Mutating a nanobody against a bacterial ribonuclease P protein

The target is the protein component of bacterial ribonuclease P: MERLQSHRDFVTVLKRRRKAGGKDIVVHYLVPDDHHDDDDRTVHRRLGLAVSKSVGHAVTRNTVKRRFRVLARAHEDLLPAHCDIVLRAKPSAATASFASLDQQIAKAFATVAHKVAEA

The starting nanobody, numbered sequentially along its chain, is: EVQLVESGGGLVQPGGSLRLSCTASGMVSSIDYMGWYRQAPGNQRELAATIMEGGRLYYADSVKGRFTISRDKNTVYLQMNSLKPEDTAVYYCHLYKEYSPYRSESYWGQGTQVTVSS

Computed backbone of the complex, before any changes:
Amino acid sequence: MERLQSHRDFVTVLKRRRKAGGKDIVVHYLVPDDHHDDDDRTVHRRLGLAVSKSVGHAVTRNTVKRRFRVLARAHEDLLPAHCDIVLRAKPSAATASFASLDQQIAKAFATVAHKVAEA
Amino acid sequence: EVQLVESGGGLVQPGGSLRLSCTASGMVSSIDYMGWYRQAPGNQRELAATIMEGGRLYYADSVKGRFTISRDKNTVYLQMNSLKPEDTAVYYCHLYKEYSPYRSESYWGQGTQVTVSS
């Protein structure tokens, strides 16, 4: 899973207004327009993190960001092979347990895959 | 290049004990997270226990007090006591490493079956 690097890419994902939520998180998603059926064996997933100052001080935000990276990588295979994801922390993510975040991210990613398949 | 080799699974009666081990091969001088996920048939993979940043230990509520995670160098152990049928699953070793702010990797073992039945 690669990193969303630009503000423009973040805004593009958020403007699609497609999401799956949990108690302490929101997952925004976008499937890029890609018509190369030959590339179905390739994986191209990008991850952006949205952890604002409302979550806490810098140390707290960095801990939440690291946990989000760990957990997103652990459940990456639940996502569509080609997608851009913004994983947003609600302020309550600062006090959520690691296992609660693990379950929420896994559920949200599975929900994203289901919604993409219905579209 | 990092590979995880698990062992210690098997069949045990309810109330019994098992000890899982997982050794990381390859050059892993620093590991950020290392632990165990499990997956029962028809369910999604779920976290059982992990050693987190700063050496902090975490346990899922379903295993707390019965499972003990520990680490010796590149090997992580899961001592599973008072096993219940609900603990029946394939147990996967998981390792997460950040090489830089832009590069991180998740590594998985092949899985070891744990079956708890009367």
């Amino acid at each position: 899973m690669e990193r969303l690097q630009s503000h423009r890419d973040f805004v593009t994902v958020l403007k699609r207004r497609r999401k799956a939520g949990g108690k302490d998180i929101v997952v925004h998603y976008l499937v890029p327009d890609d018509h190369h059926d030959d590339d179905d064996r390739t994986v191209h997933r990008r991850l952006g993190l949205a952890v604002s100052k409302s979550v806490g001080h810098a140390v707290t935000r960095n801990t939440v960001k690291r946990r989000f990276r760990v957990l997103a990588r652990a459940h990456e295979d639940l996502l569509p092979a080609h997608c851009d994801i913004v994983l947003r922390a609600k302020p309550s993510a600062a006090t959520a347990s690691f296992a609660s975040l693990d379950q929420q991210i896994a559920k949200a990613f599975a929900t994203v895959a289901h919604k993409v398949a219905e579209a | 290049e990092v590979q995880l080799v698990e062992s210690g699974g098997g069949l045990v009666q309810p109330g019994g004990s098992l000890r899982l081990s997982c050794t990381a091969s390859g050059m892993v001088s620093s590991i950020d997270y290392m632990g165990w996920y499990r997956q029962a048939p028809g369910n999604q993979r779920e976290l059982a226990a992990t050693i987190m940043e700063g050496g902090r230990l975490y346990y899922a509520d379903s295993v707390k007090g019965r499972f003990t995670i520990s680490r010796d160098k590149n090997t992580v152990y899961l001592q599973m006591n008072s096993l219940k049928p609900e603990d029946t699953a394939v147990y996967y070793c998981h390792l997460y490493k950040e090489y830089s702010p832009y590069r991180s990797e998740s590594y998985w073992g092949q899985g070891t079956q744990v079956t708890v039945s009367s």

All structures and outcomes here come from computed predictions of the interface, and no affinity was measured.

The first round made the mutation Y33R in the binder's CDR1, where the tyrosine rested against target residues R66, V70 and F98. Predicted affinity decreased sharply. The variant could not be placed reliably on the target, but arginine probably suited the spot poorly, replacing a ring beside nonpolar groups with a positive charge near target R66.

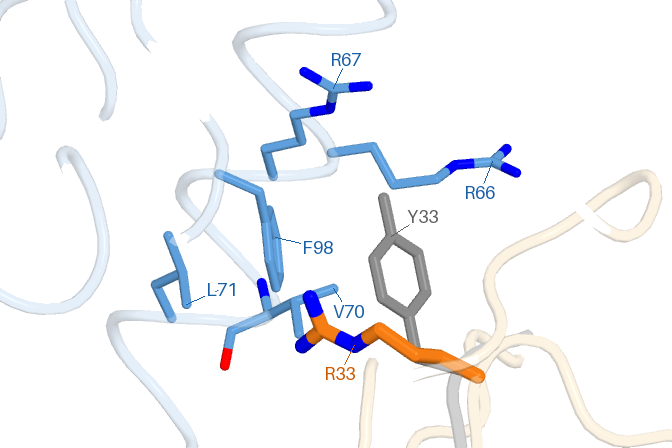
Y33R overlaid on the starting pose near target R66, R67, V70, L71 and F98, with the old side chain gray, the new one orange and target residues blue. Only one of the repeated predictions is pictured each time, with dashes for its possible hydrogen bonds; the text counts only contacts that most of the models share.

Round two combined Y102I and S106Y in CDR3. Binder Y102 had leaned on target R3, and S106 on target R73. The pair came out far behind in the prediction. No dependable pose emerged, and the cost could have come from losing one ring, finding room for another, or both.

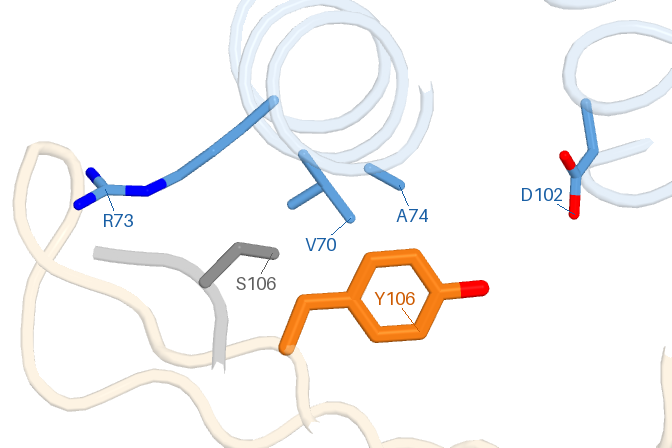
S106Y with target V70, R73, A74 and D102.

Next came Y96V, also in CDR3, at a tyrosine lying against target V70 and R73. This was computed to be strongly unfavorable. The binding geometry was left uncertain, though a short valine would be expected to span less of the target helix than a tyrosine ring.

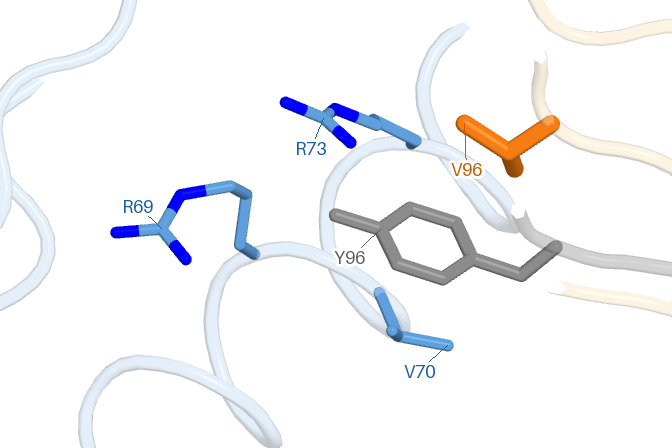
Y96V with target R69, V70 and R73.

In round four, E98W replaced a CDR3 glutamate that formed salt bridges with target R66 and R69. A large decrease in predicted affinity followed. The model offered no trustworthy arrangement. Tryptophan can stack against arginine but cannot balance its charge, so the lost ion pairing was a likely cause.

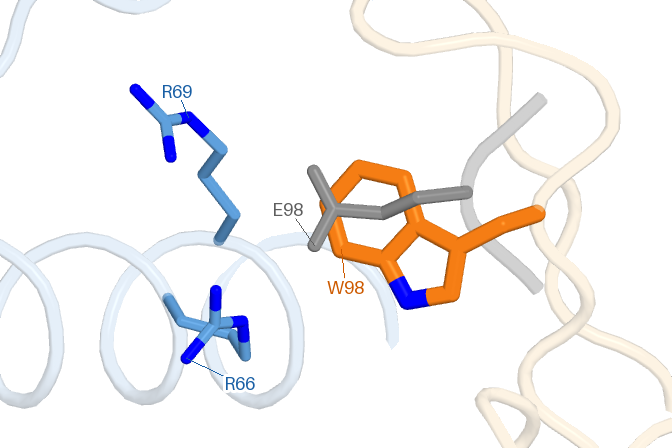
E98W with target R66 and R69.

Round five tested Y33K, returning to the binder ring that contacted target R66, V70 and F98. It finished well behind the starting design in the prediction, with no settled pose. Lysine and arginine had now fared alike, suggesting that a flexible, positively charged chain was a poor substitute for this ring.

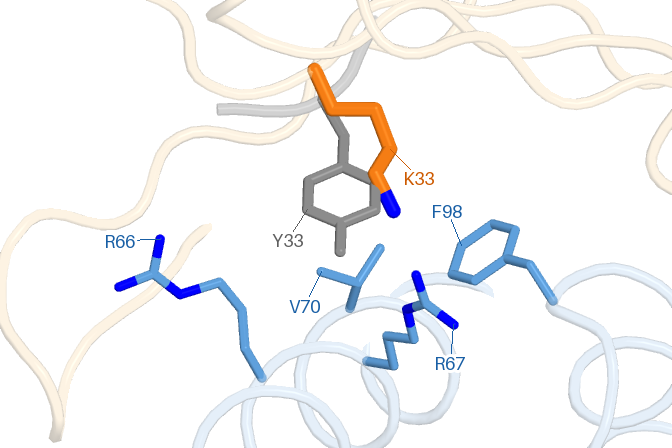
Y33K overlaid on the starting pose near target R66, R67, V70 and F98.

The sixth round introduced M52V in CDR2, where methionine touched target F98. Predicted affinity increased, and this variant became the parent sequence, the design on which further mutations were made. Valine still met F98. The contacts alone did not explain the gain, although a compact, branched side chain may have offered similar nonpolar packing with less flexibility to lose.

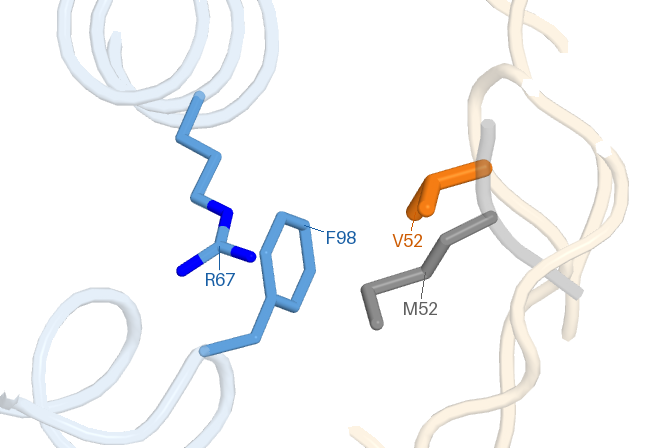
M52V with target R67 and F98.

Round seven paired Y96F with S106L. In the parent sequence, Y96 lay along target R69, V70 and R73, while S106 only grazed target R73 and A74. The combination was computed to be highly unfavorable, and its position on the target was unresolved. Phenylalanine lacks only tyrosine's hydroxyl, but with a bulkier residue arriving at 106, the loss could not be pinned on that group.

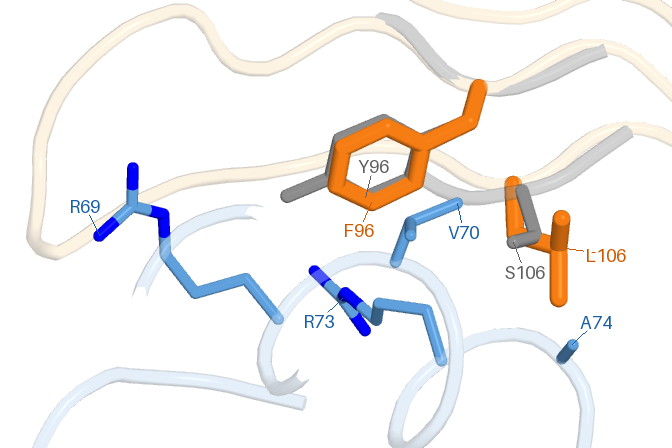
Y96F and S106L overlaid on the parent's pose near target R69, V70, R73 and A74.

Y96L and P101D followed in round eight, altering the ring against target R69, V70 and R73 and a CDR3 proline that brushed target R3. Predicted affinity fell steeply. There was no reliable complex to inspect. Aspartate near an arginine might seem attractive, but removing proline can loosen a loop, and the aromatic ring at 96 was lost at the same time.

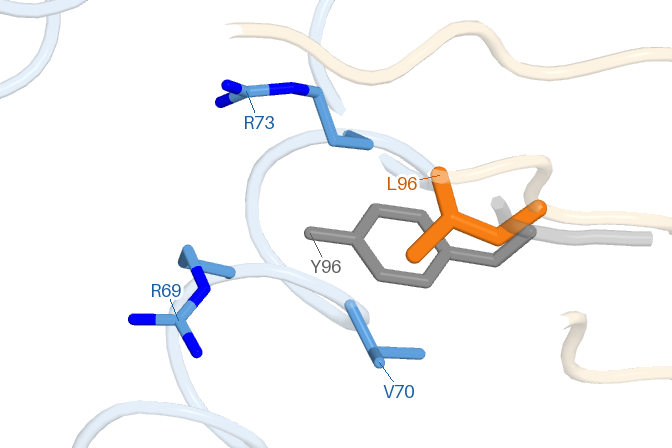
Y96L with target R69, V70 and R73.

Round nine made Y58D in CDR2. The tyrosine had hydrogen-bonded to target R67 and rested on target F98. The variant came out ahead in the prediction and was adopted as the parent sequence. D58 stayed against F98 and formed hydrogen bonds to the backbone of target F98 and A99, while binder E53 gained contact with target T63. Backbone NH groups at the start of a helix often lack partners, and a short carboxylate is well suited to cap them, which plausibly explained the gain.

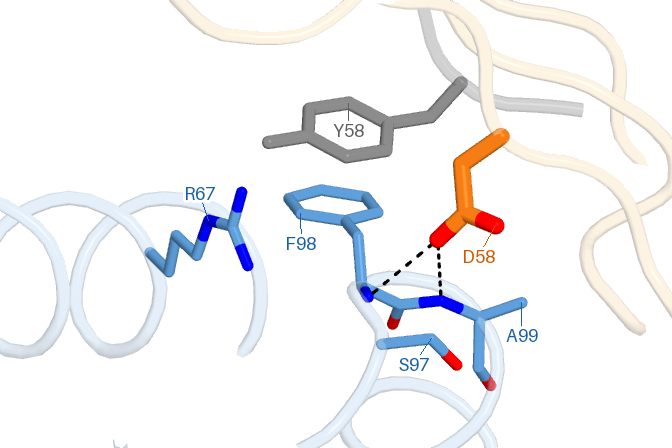
Y58D with target R67, S97, F98 and A99.

The tenth round combined V52T and D58N. Both binder residues touched target F98, and D58 also bonded to the backbone of target F98 and A99. The prediction put this variant far behind its parent, without a credible pose. Each mutation roughly preserved shape while changing chemistry: threonine added polarity beside a phenyl ring, and asparagine removed a negative charge. Either could have been responsible.

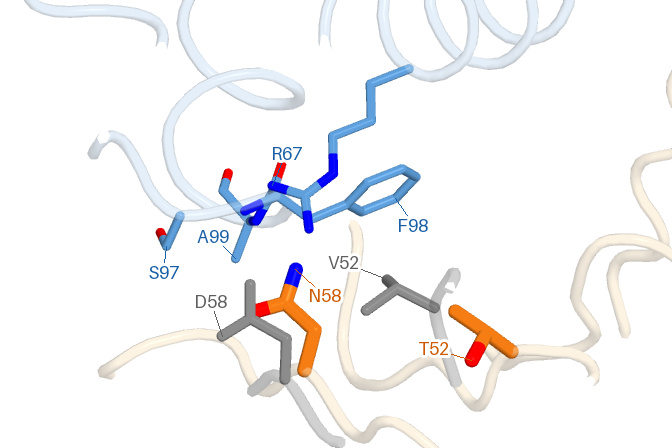
D58N and V52T overlaid on the parent's pose near target R67, S97, F98 and A99.

In round eleven, S106M lengthened the small CDR3 residue against target R73. The change was computed to be markedly unfavorable. Methionine reached target V70, R73 and A74, but binder D58 lost its bond to the target A99 backbone, and binder Y102 left target R3. Added bulk may have nudged the whole nanobody out of position, a reading consistent with the earlier variants carrying tyrosine or leucine here.

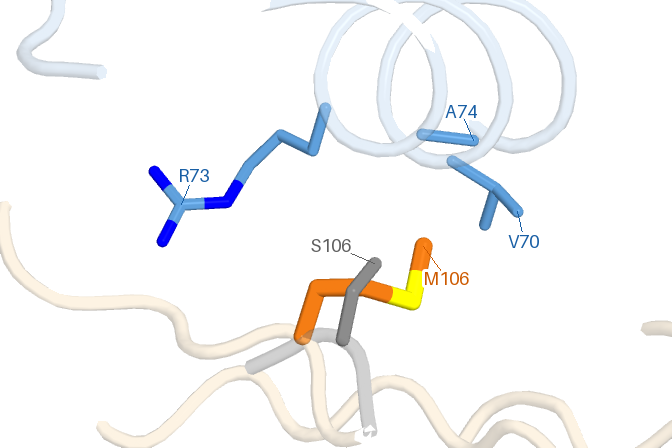
S106M with target V70, R73 and A74.

Round twelve tried Y96W, enlarging the ring that sat against target V70 and R73. Predicted affinity dropped substantially. Tryptophan contacted target R66 and V70 but no longer R73, and the backbone of binder P101 gained a hydrogen bond to target R3. Aromatic character alone was apparently insufficient, and the position seemed to depend on tyrosine's particular fit.

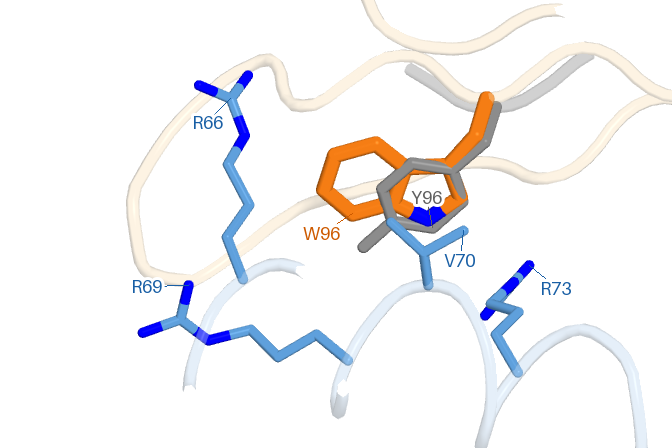
Y96W with target R66, R69, V70 and R73.

Round thirteen made P101Y, at the proline that only skimmed target R3. Predicted affinity was essentially unchanged, and the parent sequence kept its proline. The tyrosine lay against target R3 and R69. That extra contact may have been too peripheral to matter, or may have been offset by a more flexible loop.

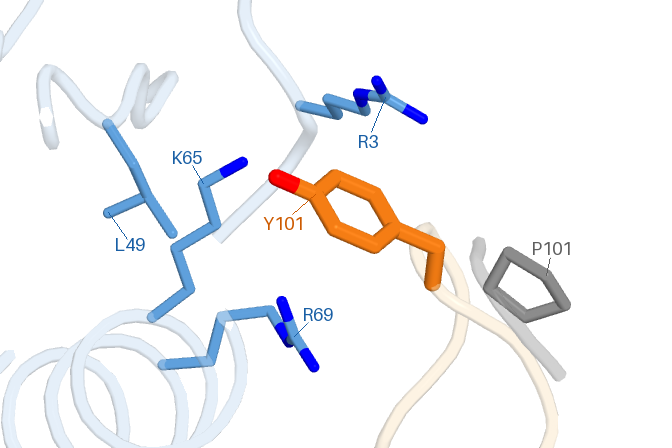
P101Y with target R3, L49, K65 and R69.

In round fourteen, Y96V was tested again, now with V52 and D58 present and the tyrosine still against target V70 and R73. Once more it came out far behind in the prediction. This time a pose was available, in which valine reached only V70. Binder D32 gained contact with target R66, and the P101 backbone bonded to target R69, but binder E98 lost its salt bridge to R69 and binder L47 its backbone hydrogen bond to target D102. Shrinking the residue appeared to disturb the interface well beyond its neighbors.

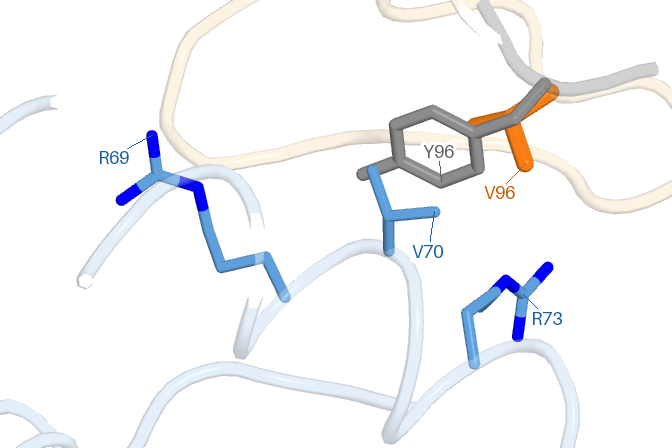
Y96V with target R69, V70 and R73.

Round fifteen brought T50Y and R56K together in CDR2. T50 had touched target F98, and R56 had sat close to the like charge of target R67. The pair was computed to be favorable, and both mutations passed into the parent sequence. Y50 lay against F98, while K56 had no persistent target contact. In CDR3, the P101 backbone gained a hydrogen bond to target R3 and S104 gained one to target R73, though Y102 lost contact with R3. Aromatic packing and reduced repulsion were both plausible contributions, but neither mutation was tested alone.

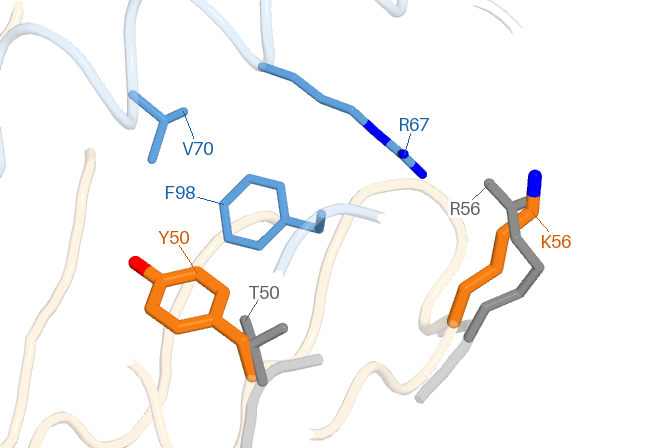
T50Y and R56K with target R67, V70 and F98.

Round sixteen made D58L, at the aspartate that touched target F98 and bonded to the backbone of target F98 and A99. Predicted affinity decreased greatly. Leucine retained the F98 contact, but its side chain could not form hydrogen bonds. Binder H94 picked up target A74, while binder D32 lost a salt bridge to target R66, and binder Y33 and L47 lost target F98 and A99, respectively. Together with the tyrosine and asparagine variants, this suggested that the carboxylate mattered more here than nonpolar surface.

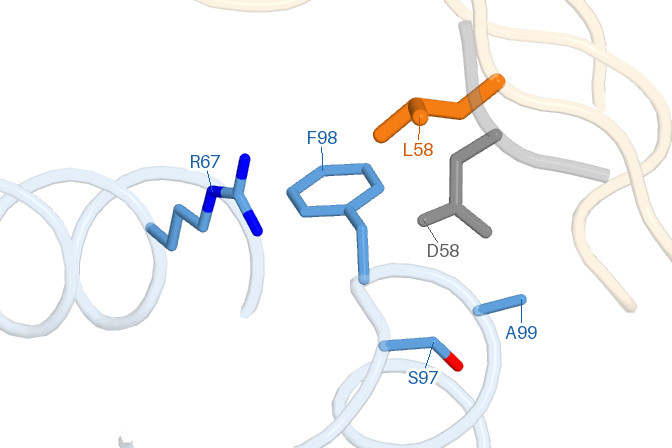
D58L with target R67, S97, F98 and A99.

Y96R, in round seventeen, replaced the ring lying along target R69, V70 and R73. It was computed to be strongly unfavorable. Arginine still touched V70 but brought its charge near R69 and R73. Binder E98 and E105 lost their salt bridges to those respective residues, and the P101 backbone lost its bond to target R3. Repulsion probably added to the cost of losing tyrosine's fit.

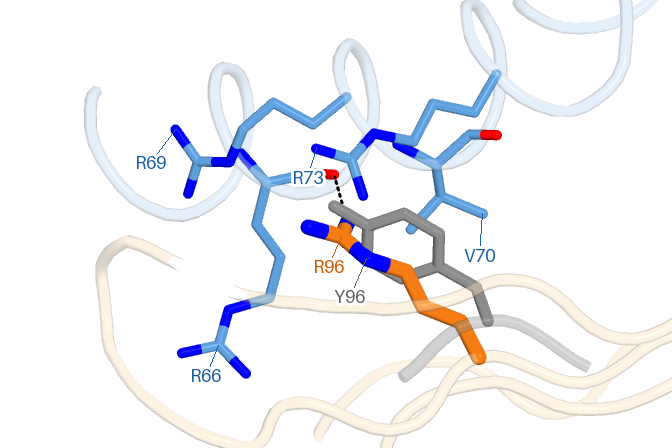
Y96R with target R66, R69, V70 and R73.

Round eighteen placed Y96K at the same site against target R69, V70 and R73. The variant trailed its parent by a wide margin in the prediction. No convincing pose was found, but lysine presumably shared arginine's drawbacks, lacking the ring and carrying a positive charge toward a basic surface.

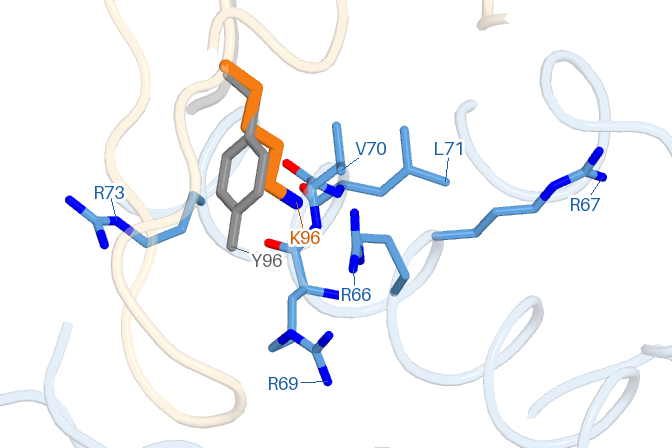
Y96K overlaid on the parent's pose near target R66, R67, R69, V70, L71 and R73.

The best design overall was the parent sequence from round fifteen, carrying T50Y, M52V, R56K and Y58D, all in CDR2. It came out far ahead of the start in the prediction, with a confidently modelled interface.

Its sequence is: EVQLVESGGGLVQPGGSLRLSCTASGMVSSIDYMGWYRQAPGNQRELAAYIVEGGKLDYADSVKGRFTISRDKNTVYLQMNSLKPEDTAVYYCHLYKEYSPYRSESYWGQGTQVTVSS

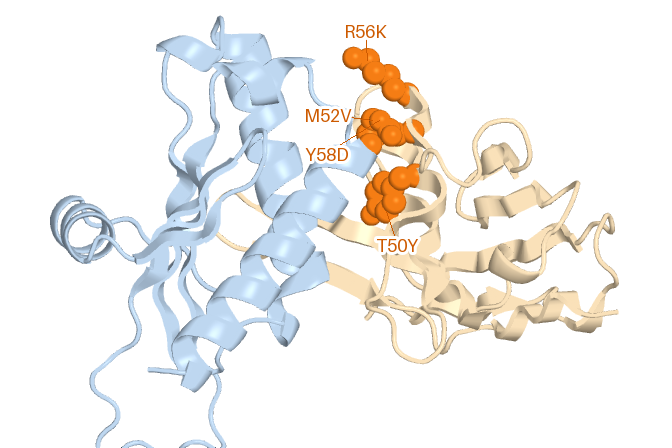
The final complex, with the target pale blue, the binder pale orange and side chains that differ from the start as orange spheres.

For this target, the predictions favored surrounding F98 with aromatic and nonpolar binder residues: Y33, L47, V52 and Y50, the last tested only together with K56. Beside them, aspartate at binder position 58 was preferred, apparently for its bonds to the target F98 and A99 backbone. The framework contributed Y37 and L47 against target D102, and W108 against target A74, though these were never varied.

Along the target's arginine-rich helix, the predictions favored tyrosine at binder position 96, against R69, V70 and R73, and a small serine at 106. Acidic binder residues matched the surrounding charges, with D32 paired to target R66, E53 to R67, E98 to R66 and R69, and E105 to R73. Of these, only E98 was mutated. Position 101 tolerated tyrosine without benefit. The changes to avoid, as computed, were positive charge at 33 or 96, any tested replacement of Y96, loss of the carboxylate at 58 or 98, and added bulk at 106.